# Fitting a nanobody to a charged face of a DUF2188 protein

The target, a DUF2188 domain-containing protein from Bacilli, offers a site where small nonpolar patches lie among arginines, glutamates and aspartates. A nanobody has to cover those patches without stranding a charge or bringing like charges together. All structures and binding effects here come from computation, not measurement.

Target sequence: MADNKNSDDRNQYFQDRAGTDEANFHVVPNDEEGWAVKKEGEDEPELTTGSKSEAVDKAKEMAKEAGTMAIIHNDEGRIEDQENYRQ

Starting nanobody: QVQLQESGGGLVQAGGSLRLSCAASGNIFSGFDMGWYRQAPGKERELVAGITYRGNPVYADSVKGRFTISRDNAKNTVYLQMNSLKPEDTAVYYCAVEYLLTGSSGPDVDYWGQGTQVTVSS

Co-folded model of the target and the binder:
């Protein structure tokens, strides 16, 4: 796998929103039985719970307050739904 | 559910142009970063061009100056204008939604369509 010099440009292309008030919030599977709310660019989840509906509600609240998006993933990690609060 | 549909591929002579389109379902893609990737036979899939939700593009070195990525959020569509095409541009081109979830080293990518074949003959 080749030299990663072009990856610095791609990394910078995504840094604009990582960890900022432009970052989206994701609902993702957490381990085999739970769900997590994660802010883009951050490793630590905002919330972990056994209830997907609780995670979805929380992600939507956080995204709405930030004016960004809540992005909902299915059990397999694929995007299945979103709610966009950007103006 | 989110779905992407690529179009605009085909057979073209070297030096020619093609415009690829990627239409997304609904009006949900105005907030997503998007990218075009390609895979030639026997090669690994590679980024061709990406565009942030704010419209900031990035290009692979091999296509800079020849390809232009753009987006039309009113139509939920991302375009790849390909000029001065070369035989080495021959590949299946895939549109993808990009997001940053798994860390600091680069985006996660979701491939939703079958891609569109671009074949450049000499």

Numbering runs sequentially along each chain, without an antibody scheme. Replacements are always in the binder, and each step is compared with the running best.

## The Q82 strand and the R10 helix

Step 1, F32Y/D110E, improves predicted binding and becomes the running best. The CDR1 ring at 32 still covers target M69, I71, I79 and Q82, and now hydrogen-bonds to Q82. In CDR3, E110 trades the salt bridge to target R78 for packing there and a bond to the backbone of neighbouring I79. Either replacement could be responsible.

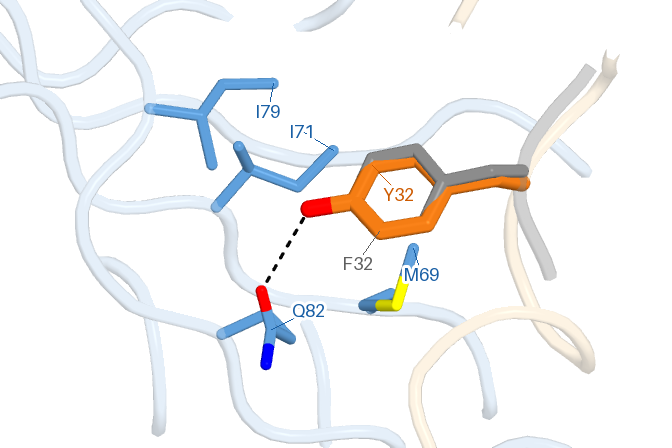
F32Y beside target M69, I71, I79 and Q82, with the old side chain gray, the new one orange and target residues blue. Throughout, dashed lines are the polar contacts of just the one model drawn; a bond that most other predictions lack is treated as absent in the text.

Step 2, N27I/R54N/S104R, comes out ahead in the prediction and is carried forward. In CDR1, N27 had no steady partner, whereas I27 rests against target Q82. The binder resettles, and the backbones of its G26 and I28 bond to Q82. CDR2 position 54 gives up its salt bridge to target E22, and CDR3 position 104, previously free, grazes target K38. Tighter seating of CDR1 is a plausible explanation, though no replacement is isolated.

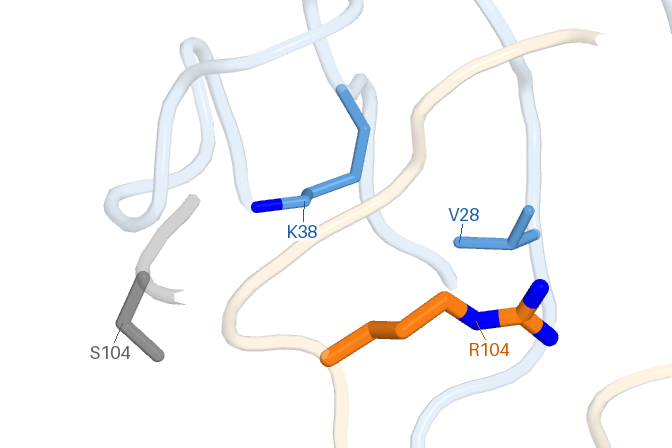
S104R near target V28 and K38, with the old binder laid onto the new pose.

In step 3, I27T/D33L is predicted to bind far worse. I27 had leaned on target Q82, while D33 in CDR1 touched target F14 and paired with R17. The variant cannot be placed confidently, so its contacts are unknown; losing nonpolar surface or the ion pair might each matter.

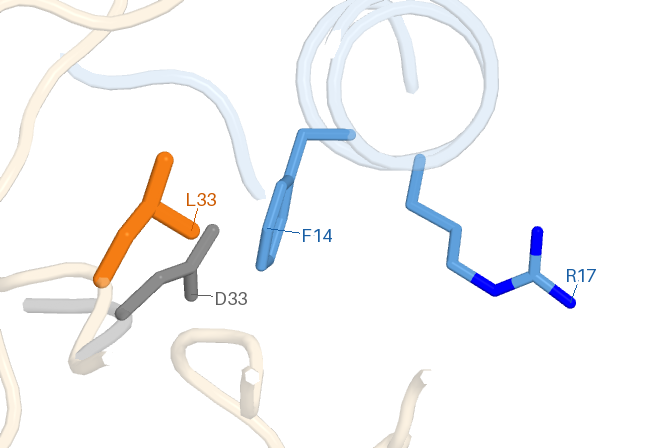
D33L with target F14 and R17.

Step 4, I27N/E110D, brings a large predicted loss. N27 leaves target Q82, and the neighbouring backbone bonds go too as the binder moves. E110, by now paired with target R10, gives way to an aspartate that engages target R78 and the I79 backbone. That alternative salt bridge apparently cannot make up for the losses.

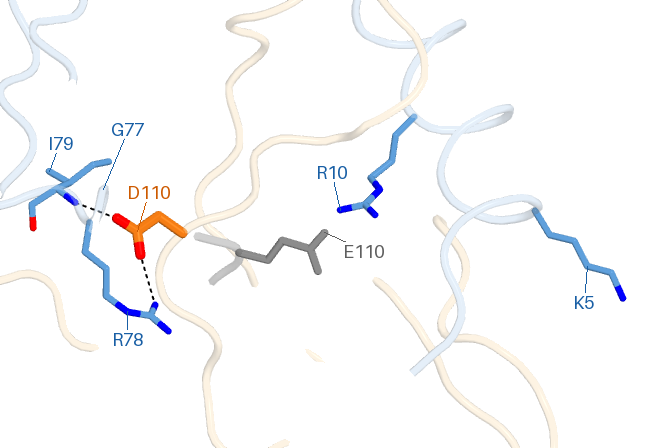
E110D among target K5, R10, G77, R78 and I79.

## CDR2 and the acidic patch at E22

With Y53R in step 5, predicted binding is improved, giving a new running best. The tyrosine hydrogen-bonded to target E22 and R86. The arginine bonds to the E22 backbone and forms a salt bridge with target E40. Nearby, binder N54 gains a bond to E22, S30 bonds to target R86, and T52 meets target R17. This lone replacement suggests that a long, positive side chain suits the acidic patch.

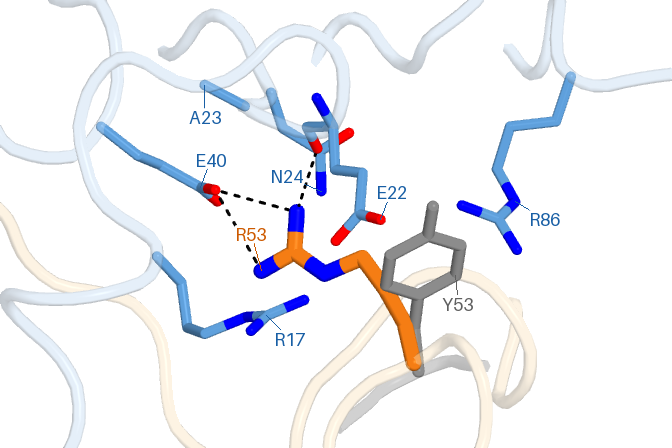
Y53R amid target R17, E22, A23, N24, E40 and R86.

Step 6, R53Y/E98I, falls far behind in the prediction. Tyrosine returns to target E22 and R86, abandoning E40. In CDR3, I98 retains contact with target F14 but cannot keep the salt bridge to R10, and the binder shifts. Reversing step 5 should cost something, and removing the acid probably adds to it.

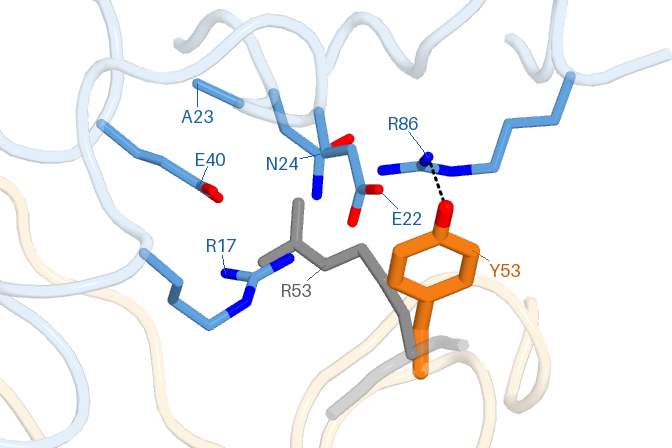
R53Y with target R17, E22, A23, N24, E40 and R86.

Predicted binding is reduced by step 7, N54K/Y111L. Lysine might seem a natural partner for target E22, but it merely lies against it, where asparagine made a hydrogen bond. In CDR3, L111 loses the tyrosine's packing and backbone bond at target I79, and binder Y99 leaves I79 too. Either site could explain the loss.

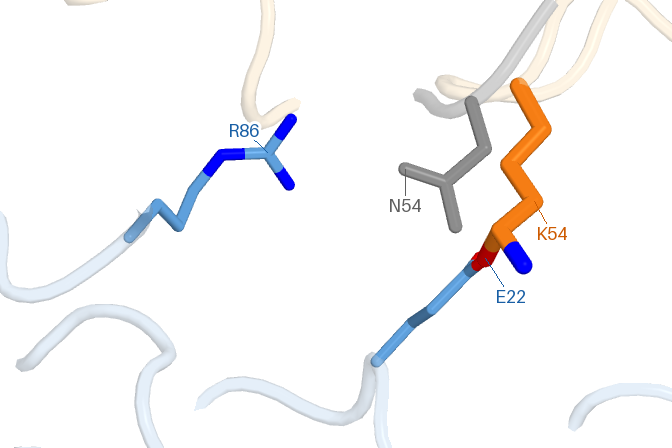
N54K near target E22 and R86.

## CDR3 and the rim of the site

Step 8, G103A, is predicted to be about neutral and is not kept. The CDR3 glycine only brushed target K38 and D43; alanine sits against D43. Binder S105 gains a bond to the target D31 backbone, while framework L47 leaves target Y13. There seems to be room for a methyl group, but little reward.

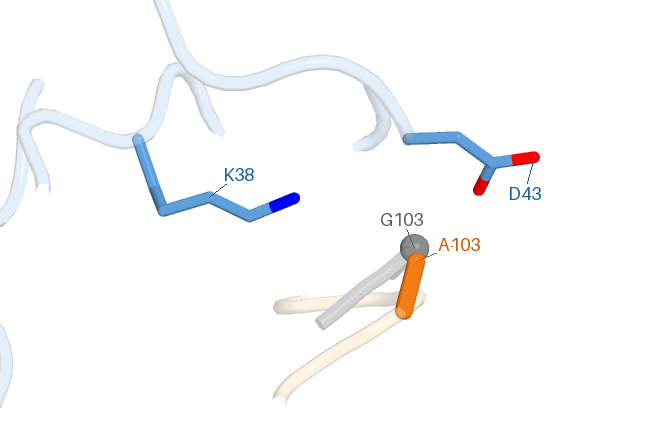
G103A beside target K38 and D43.

The V109D/E110L pair of step 9 is predicted to bind worse. V109 lay along target G77 and R78, but aspartate finds no steady partner despite that nearby arginine. L110 touches target R10 without the salt bridge. Moving the acid one place along CDR3 seems to spoil the chemical match at both positions.

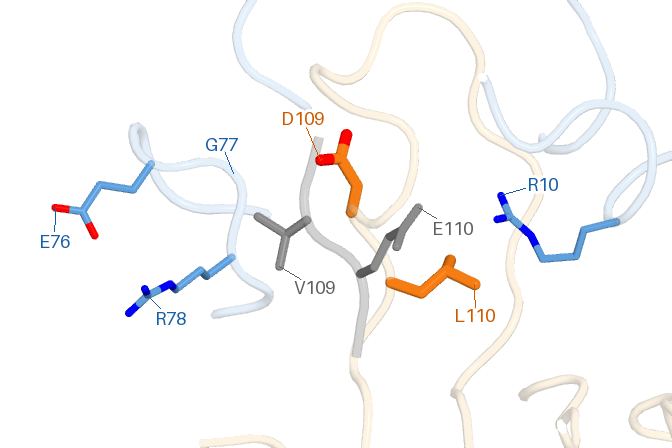
E110L and V109D with target R10, E76, G77 and R78.

Step 10, N54W/G103L, gives a predicted loss. Tryptophan rests on target E22 without asparagine's hydrogen bond, and leucine, like the glycine before it, only skims the target, now at V28 and K38. Binder L100 gains packing, but I27 leaves target Q82. The added bulk appears to redistribute contacts without improving the fit.

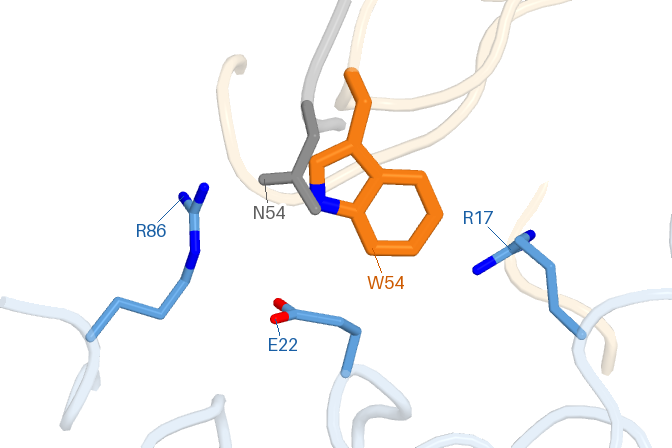
N54W near target R17, E22 and R86.

## The loops over the target's strands

For step 11, I27N/Y32F, predicted binding is sharply reduced. N27 hardly reaches target Q82. F32 retains target I71 and I79 but loses M69 and Q82, including the hydrogen bond. The binder moves, bringing its R53 close to the like charge of target R86. Both replacements withdraw from Q82, which suggests that it helps locate the binder.

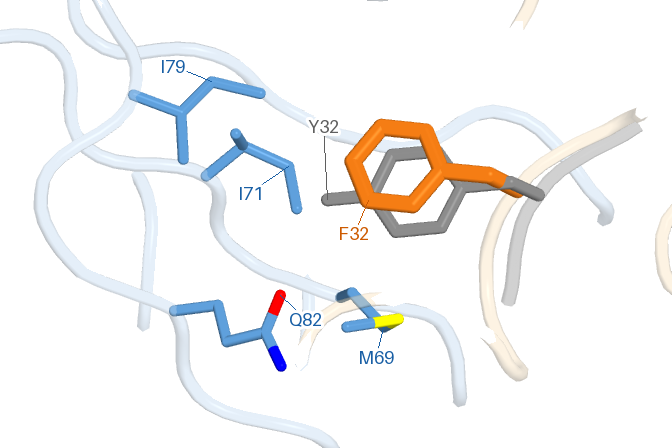
Y32F against target M69, I71, I79 and Q82.

Step 12, L101P/Y111R, is predicted to be strongly deleterious. L101 spanned target H26 and E40, while proline keeps only E40. R111 loses the tyrosine's hold on target I79, and the binder reorients. Proline may distort CDR3, and arginine may be a poor substitute for a ring against isoleucine; their shares are unresolved.

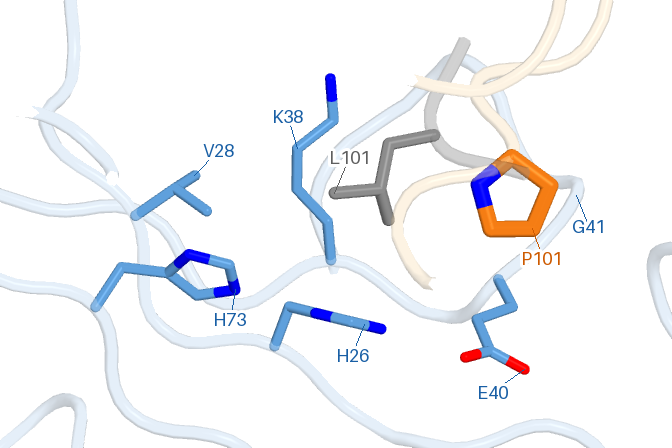
L101P among target H26, V28, K38, E40, G41 and H73.

In step 13, I27N/N54D comes out far behind in the prediction. N27 again leaves target Q82, only grazing N84, and the CDR1 backbone bonds to Q82 disappear. D54 puts a negative charge beside target E22, where the neutral amide made a hydrogen bond. Repulsion probably compounds the looser CDR1.

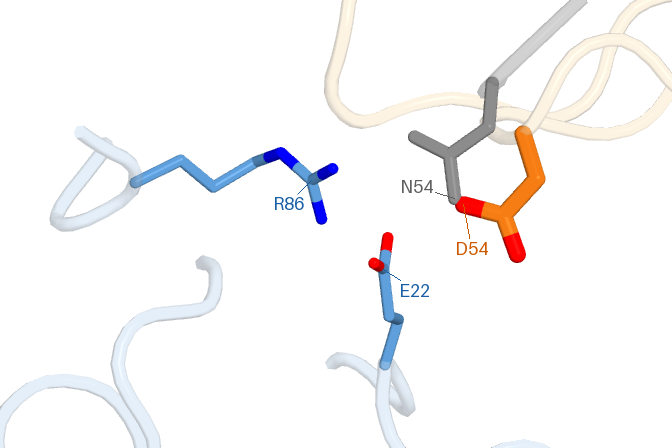
N54D beside target E22 and R86.

A large predicted loss follows step 14, R53N/G106K. N53 hydrogen-bonds to target R17, N24 and E40 but cannot form arginine's salt bridge. In CDR3, the backbone bond from G106 to target D31 vanishes, and lysine finds no lasting partner. The binder slides and its I27 leaves target Q82. The new hydrogen bonds seem a poor exchange.

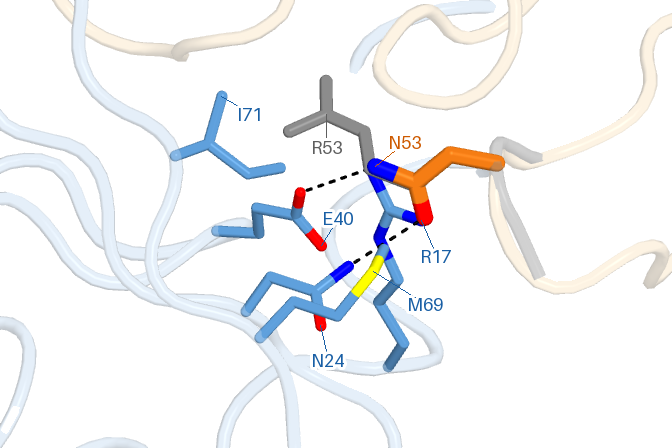
R53N with target R17, N24, E40, M69 and I71, the old binder laid onto the new pose.

## The helical face around Y13 and the flanking loops

Step 15, I51F/G103T/Y111R, is predicted to bind much worse. CDR2 position 51 loses its backbone bond to target Y13. T103 turns a faint contact with target D43 into a hydrogen bond, but R111 leaves target I79 and approaches the like charge of R78 as the binder shifts. The lost contacts and repulsion plausibly outweigh the new bond.

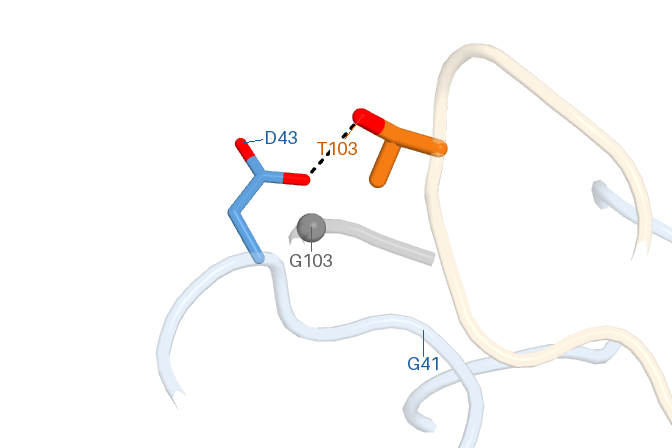
G103T near target G41 and D43, with the old binder laid onto the new pose.

With G50R/P107R in step 16, predicted binding is greatly reduced. G50 in CDR2 only skimmed target Y13; arginine lies against it but brings positive charge near target R10. In CDR3, R107 exchanges proline's packing against target P29 and E76 for a bond to the G77 backbone. The binder is displaced, perhaps through crowding and repulsion.

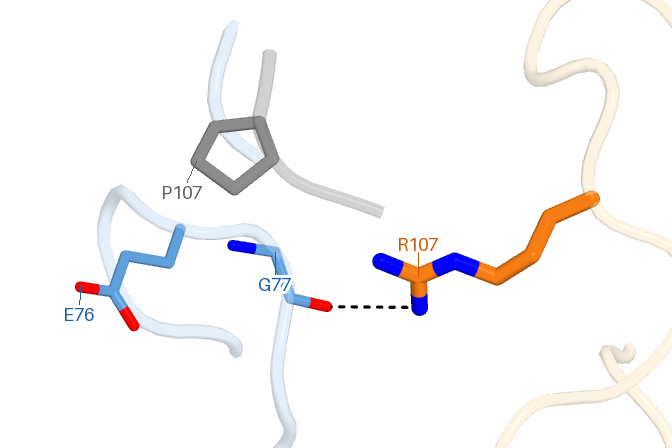
P107R by target E76 and G77, with the old binder laid onto the new pose.

Step 17, M34E/V58Y, produces a large predicted loss. Position 34 in CDR1 loses only a faint contact with target F14, while Y58 in CDR2 keeps valine's contact with target Y13 and adds D9. These contacts do not explain the result. Position 34 usually faces a nanobody's core, where a charge could be disruptive.

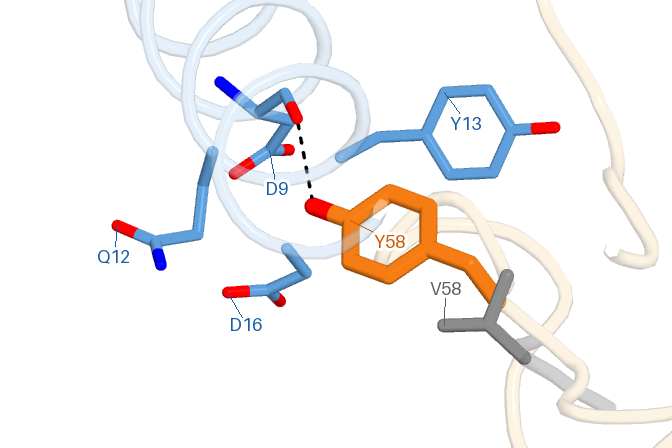
V58Y with target D9, Q12, Y13 and D16.

## Nonpolar side chains in CDR1 and CDR3

The I28Y/Y99W pair of step 18 ends far behind in the prediction. Y28 keeps isoleucine's partners, target M69, Q82 and N84, and W99 keeps tyrosine's, target H26, E40, H73 and I79. Binder Y32 loses its packing against Q82, but so small a change hardly accounts for the outcome. The larger side chains may strain the fit.

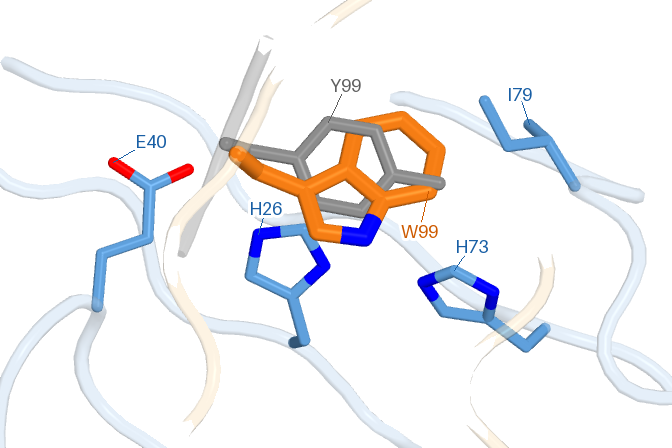
Y99W against target H26, E40, H73 and I79.

Step 19, L100V/G103P/R104K, is predicted to be deleterious. Position 100 keeps its backbone bond to target G41 but trades N11 and Q15 for F14. P103 makes fuller contact than glycine, along target G41, E42 and D43. K104 only grazes D43, whereas arginine had settled against target V28 and K38 and bonded to the P29 backbone. The binder shifts, possibly because that support is gone.

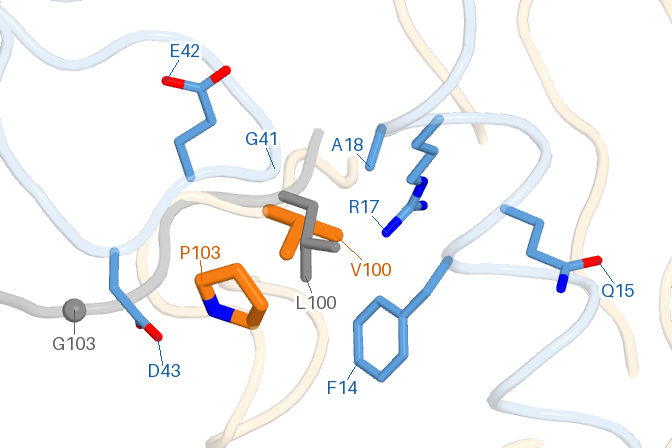
L100V and G103P with target F14, Q15, R17, A18, G41, E42 and D43.

## What this target wants

The overall best is the design from step 5, carrying N27I/F32Y/Y53R/R54N/S104R/D110E. It is predicted to bind far better than the start, with a confidently modelled interface.

Final nanobody: QVQLQESGGGLVQAGGSLRLSCAASGIIFSGYDMGWYRQAPGKERELVAGITRNGNPVYADSVKGRFTISRDNAKNTVYLQMNSLKPEDTAVYYCAVEYLLTGRSGPDVEYWGQGTQVTVSS

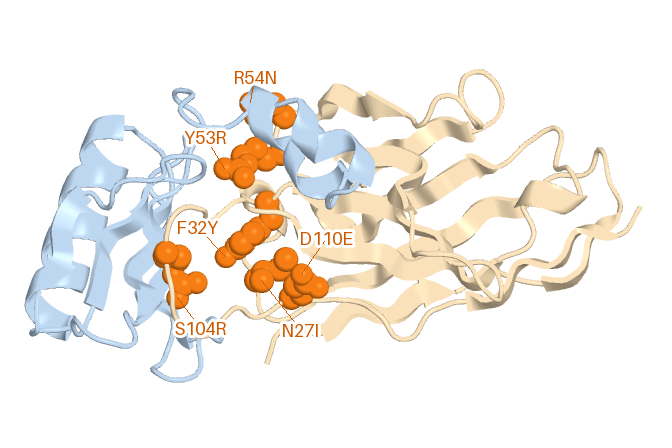
The whole final complex, with the target pale blue, the binder pale orange and side chains that differ from the start as orange spheres.

The predictions favor a CDR1 seated on target Q82, with aliphatic side chains at binder 27 and 28 and a tyrosine at 32 that both covers the target's M69, I71 and I79 patch and makes a hydrogen bond. Every step putting a polar residue at 27 is a large predicted loss, though always alongside another replacement.

In CDR2 they favor arginine at 53, facing target E22 and E40, which is the only predicted gain traced to a single replacement. A neutral amide suits 54 beside it. In CDR3 they favor glutamates at 98 and 110 around target R10, tyrosines at 99 and 111 against target I79, leucines at 100 and 101, and arginine at 104 along target V28 and K38. Position 103 can be glycine or alanine.

Most of these preferences are inferred from combined replacements. With that caution, the predictions argue against an acid at 54, arginine at 50 or 111 near the target's own arginines, a charge at 34, trading salt bridges for hydrocarbon, and extra bulk where a side chain already reaches its partners.